Substitutions in a minibinder against Campylobacter jejuni RNA polymerase subunit omega

The target was DNA-directed RNA polymerase subunit omega from Campylobacter jejuni subsp. doylei.

Target sequence: MDKRIEEVAAKALEKMGNDRYRLSLVVAKRAEQLANGATPLVDFDKNKNKLADIALYEIAENKITLEGLVETNR

Starting binder sequence: SVSILPARIDGKIVRLYARKRARRLAERGDEASMREVARVSAKDMIEFGPAKPSLASLAYDTVLSVYRLLQ

Predicted starting complex, target first:
């Protein structure tokens, strides 16, 4: 795992097809899940790490599955 | 006997809703555009998420921090 969160974010971006908007939504949704009690899928403590950072590591390590993204005209 | 809480199983996110306007703003990447994307994303999290006031702030901060990391 890269030591710099910026490098982890770049790997996570690649996993999301280089779609910055898709990445930001997945990270935000995963952070919400973690805040609601979900267990991290990487070896990081929710009490010692930002939830967004945990989510980025999870995506970079292929631990997160997104089944669908629906685009709206809103 | 069936999966009831998909978001709680192995990091699965079943469905996300994205806004075409927010996507175009996200592609610009300037500070004002990034703040607007963060604002609308936080609003959507309130509408779809549990009733926890702090989650709107989390969503806003998360979206904005992700864009800043990718600059």
């Amino acid at each position: 795992m890269d030591k710099r969160i910026e490098e982890v974010a770049a790997k996570a971006l690649e996993k999301m097809g280089n779609d910055r908007y898709r990445l930001s939504l997945v990270v935000a949704k995963r952070a919400e899940q973690l805040a609601n009690g979900a267990t991290p899928l990487v070896d990081f403590d929710k009490n010692k790490n930002k939830l967004a950072d945990i989510a980025l590591y999870e995506i970079a390590e292929n631990k997160i599955t997104l089944e669908g993204l629906v685009e709206t005209n809103r | 006997s069936v999966s009831i809480l998909p978001a709680r199983i192995d990091g699965k996110i079943v469905r996300l809703y994205a806004r075409k306007r927010a996507r175009r703003l996200a592609e610009r990447g300037d500070e004002a555009s990034m703040r607007e994307v963060a604002r609308v994303s936080a609003k959507d999290m309130i509408e779809f998420g549990p009733a926890k006031p702090s989650l709107a702030s989390l969503a806003y901060d998360t979206v904005l921090s992700v864009y800043r990391l990718l600059q």

All structures and effects on binding were computed, and none was tested experimentally.

The first mutant carried R19K in the binder's strand, where arginine had contacted target R74 and hydrogen-bonded through its backbone to target Y21. The predicted effect was probably negative, and the starting design was retained. Lysine preserved both interactions and added a hydrogen bond to the backbone of R74, so its own contacts did not explain the result.

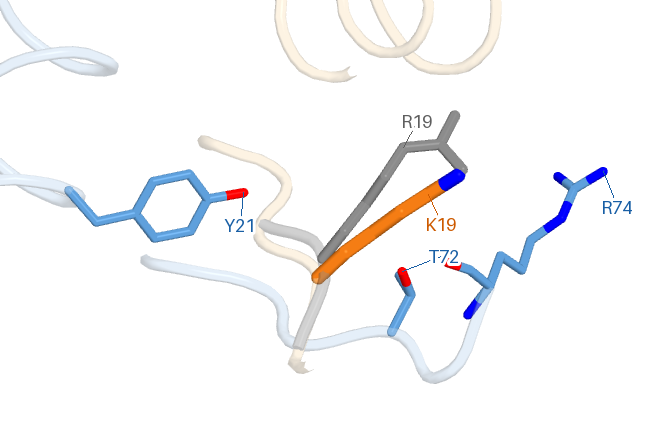
Binder R19K with target Y21, T72 and R74, showing the old side chain in gray, the new in orange and target residues in blue. Throughout, dashed lines are the polar contacts of just the one model drawn; the description keeps to bonds found in a majority of the models.

Y17K replaced a strand tyrosine that lay against target V70. Predicted affinity increased, and this mutant became the best design so far. Lysine only grazed target L25, V70 and T72, suggesting that an aromatic ring was unnecessary here, although no new contact accounted for the gain.

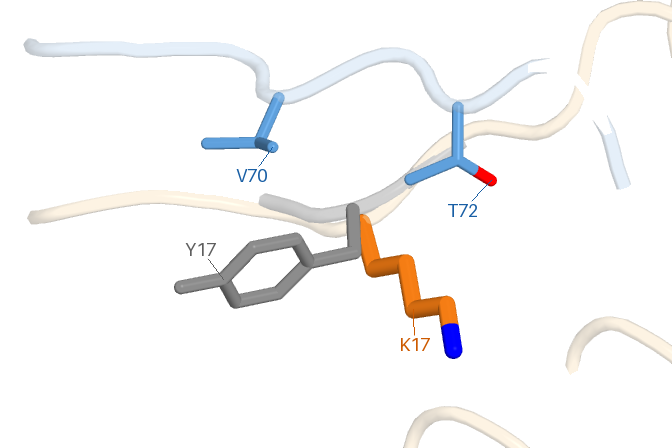
Binder Y17K with target V70 and T72.

K17N and A18V were then combined. Beside the lightly engaged K17, binder A18 had packed against target Y21, L69 and E71 and paired with the backbone of V70 and T72. The combination was expected to reduce affinity and was dropped. Valine kept these contacts and asparagine remained peripheral, but binder R19 and K20 lost hydrogen bonds to target Y21 and T72, respectively. The branched valine may have displaced its neighbors, though neither substitution was tested alone.

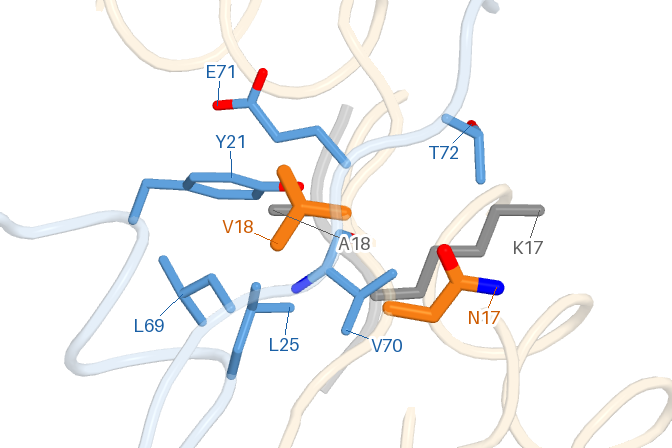
Binder K17N and A18V with target Y21, L25 and L69 through T72.

G11D altered a loop glycine whose backbone was hydrogen-bonded to that of target T65. Predicted affinity decreased sharply, and glycine stayed. The mutant could not be placed reliably on the target, possibly because the loop required a conformation that glycine adopts more readily than aspartate.

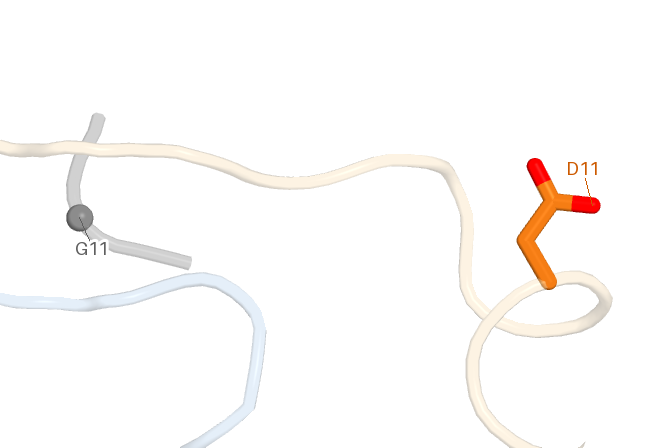
Binder G11D, with the old binder superimposed on the new pose.

R19W exchanged the arginine adjoining target Y21 and R74 for tryptophan. The predicted effect was strongly negative, so arginine was kept. Tryptophan retained both partners and reached target T72, but a hydrogen bond to the R74 backbone disappeared, as did packing between binder A18 and target Y21. The bulky ring may have disturbed the seating of the strand.

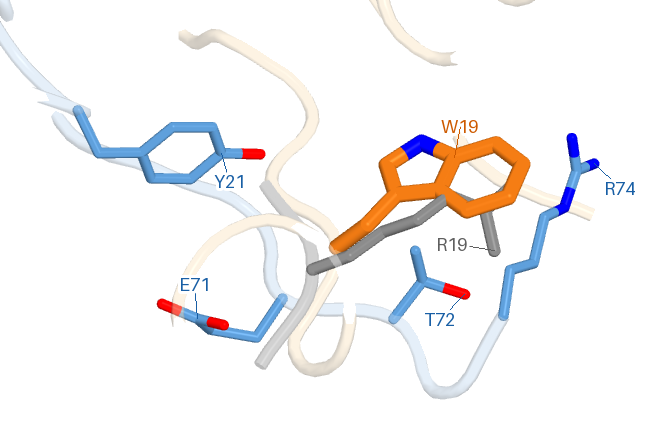
Binder R19W with target Y21, E71, T72 and R74.

In the binder's loop, K12N replaced a lysine that formed a salt bridge with target E67 and a backbone hydrogen bond to target Q33. Predicted affinity was essentially unchanged, and the substitution was not adopted. Asparagine kept the bond to Q33 and formed another with target T65, perhaps offsetting the lost charge pair.

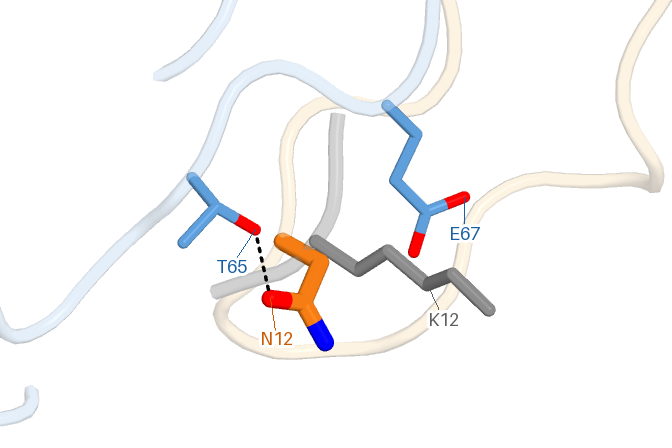
Binder K12N with target T65 and E67.

The next mutant paired R8L, at a loop residue that brushed target T65, with M45I, at a second-helix residue resting on target L25 and A28. Their predicted effect was probably negative, and the pair was set aside. Leucine reached target A38 and isoleucine added contact with target K29, while binder L55 parted from target E32. The contributions of the two substitutions could not be separated.

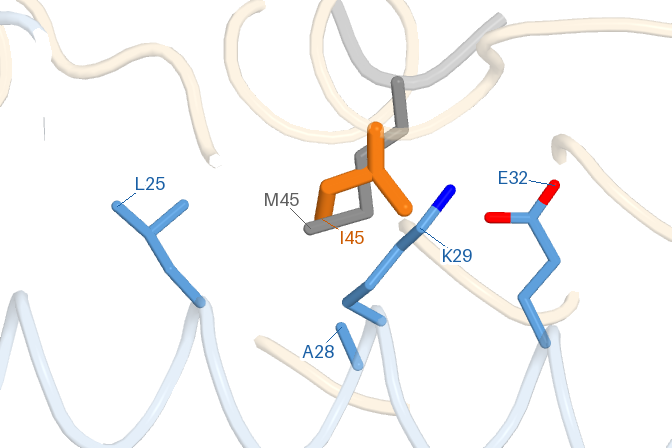
Binder M45I with target L25, A28, K29 and E32.

A22Y enlarged a first-helix alanine that touched target Y21. It was expected to reduce affinity and was discarded. Tyrosine still met Y21, but the binder shifted, separating its L16 from target L66 and its A18 from target Y21 and L69. The site apparently had too little room for a second ring.

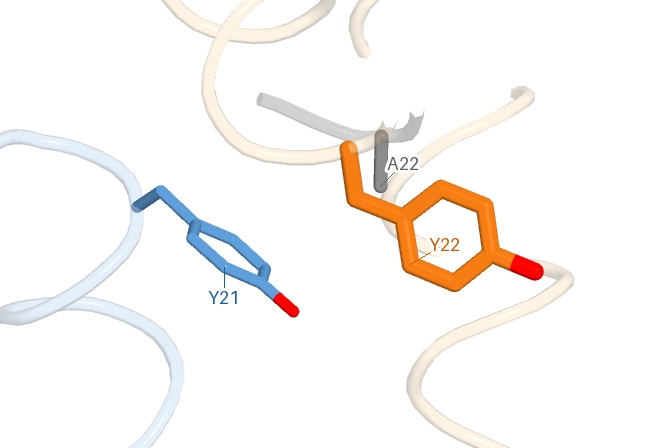
Binder A22Y with target Y21.

M45K put a charge in place of the methionine lying against target L25 and A28. The predicted effect was neutral, and methionine remained. Lysine formed a salt bridge with target E32, a benefit that may have been canceled by lost packing and by repulsion from nearby target K29.

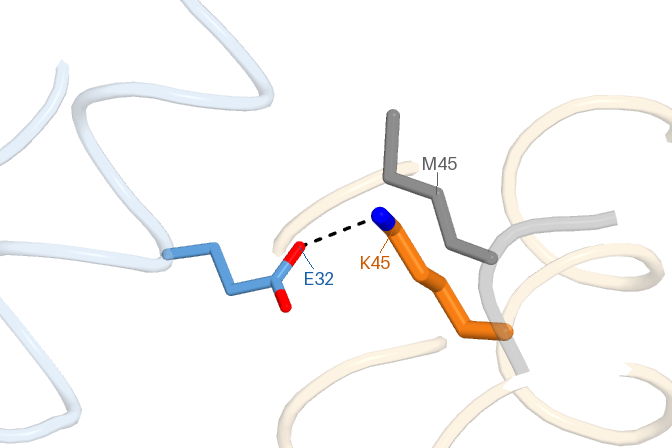
Binder M45K with target E32, the old binder superimposed on the new pose.

R15Q changed a strand arginine that made only glancing contact with target G68 and V70. Predicted affinity stayed about level, leaving the best design so far in place. Glutamine packed more closely on both residues, which suggested that such packing contributed little at this position.

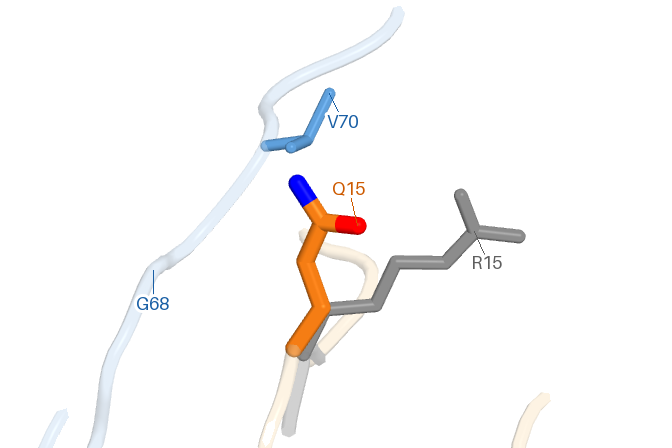
Binder R15Q with target G68 and V70.

M45F introduced an aromatic ring where methionine met target L25 and A28. Predicted affinity decreased, and the mutant was not pursued. Phenylalanine contacted target A28, K29 and E32 in a shifted pose, in which binder L16 and A18 lost some of their packing. As with A22Y, accommodating a rigid ring seemed to come at the strand's expense.

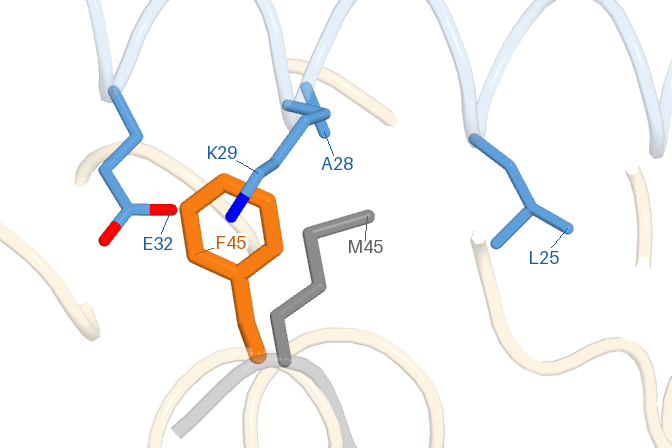
Binder M45F with target L25, A28, K29 and E32.

L55S and Y67L were made together in the third helix, where L55 had touched target E32 and Y67 had lain against target R20 and S24. The pair was expected to enhance affinity greatly, and both were carried forward. Serine scarcely reached E32, whereas leucine kept the tyrosine's partners and added a backbone hydrogen bond to R20. Binder L70 also gained contact with target L23. Smaller side chains may have let the helix settle better, but neither could be credited individually.

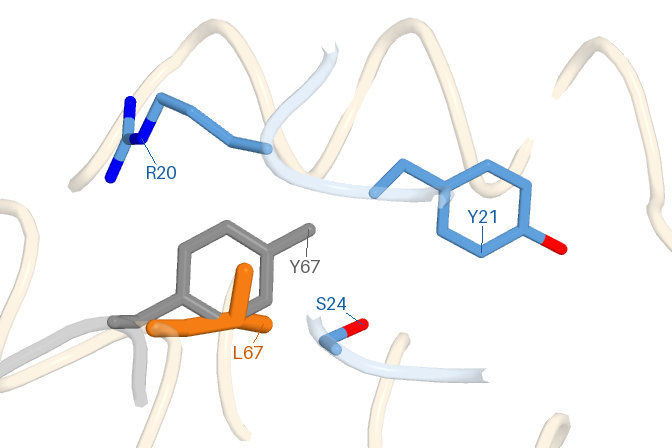
Binder Y67L with target R20, Y21 and S24.

In the same helix, A59I replaced an alanine that was only just in reach of target A28. The predicted effect was positive, and isoleucine joined the best design so far. It packed against target E32, while binder loop residues P50 and A51 gained contacts with target K29 and E32, respectively. The larger side chain plausibly filled space beside the nonpolar part of the glutamate.

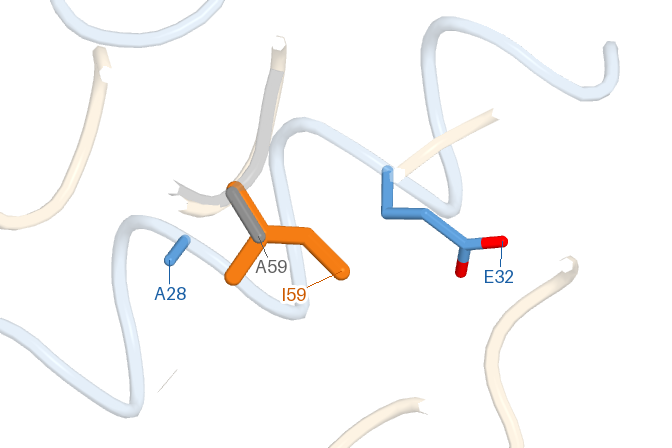
Binder A59I with target A28 and E32.

M45I was then made alone in this background, where methionine contacted target L25, A28 and K29. Predicted affinity increased slightly, and the substitution was kept. Isoleucine touched the same residues more lightly, so the contacts offered no clear explanation. The contrast with the earlier R8L and M45I mutant could have reflected either R8L or the altered third helix.

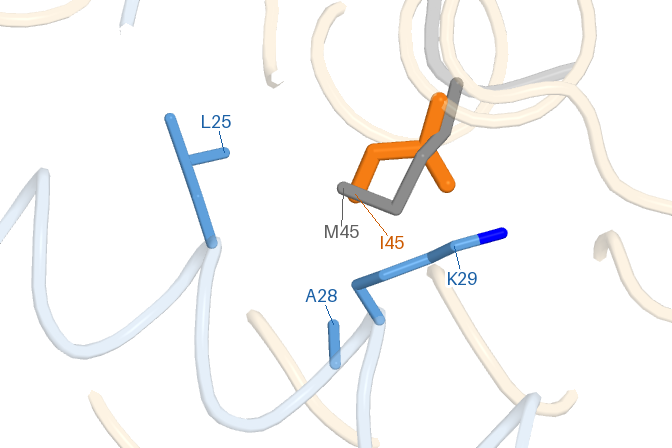
Binder M45I with target L25, A28 and K29.

The best design overall contained Y17K, M45I, L55S, A59I and Y67L. Its interface was modeled with confidence, and its predicted affinity was far above that of the starting binder.

Final binder sequence: SVSILPARIDGKIVRLKARKRARRLAERGDEASMREVARVSAKDIIEFGPAKPSSASLIYDTVLSVLRLLQ

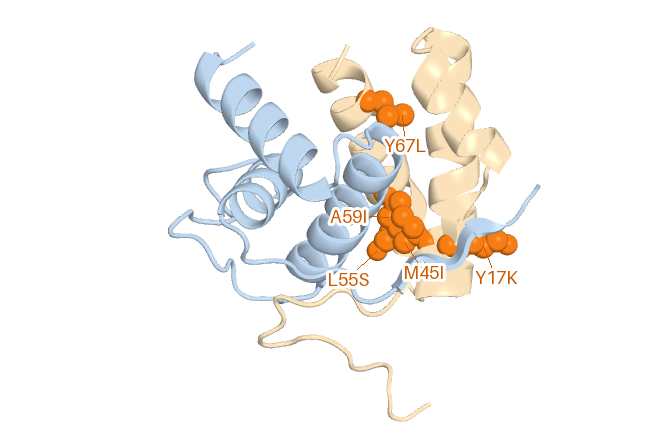
The final complex, with the target in pale blue, the binder in pale orange and side chains that differ from the start as orange spheres.

Overall, the predictions favored backbone pairing of binder residues 11 to 20 with target T65 to T72, with glycine at 11, hydrophobic I13 and L16 against target V26 and L66, and probably a small residue at 18. Around target Y21, they favored binder R19 and a small A22, alongside the unvaried binder R23, which bridged target D19 and E71. Lysine was preferred to tyrosine at binder position 17, while 12 and 15 tolerated neutral polar side chains. Against the target's helices, the preferred binder surface was largely aliphatic, comprising I45, I59, V66, L67, L69 and L70, with serine at 55 assessed only together with L67. The predictions argued against aspartate at binder position 11 and against large aromatic residues at 19, 22 and 45, each of which was accompanied by lost packing along the strand.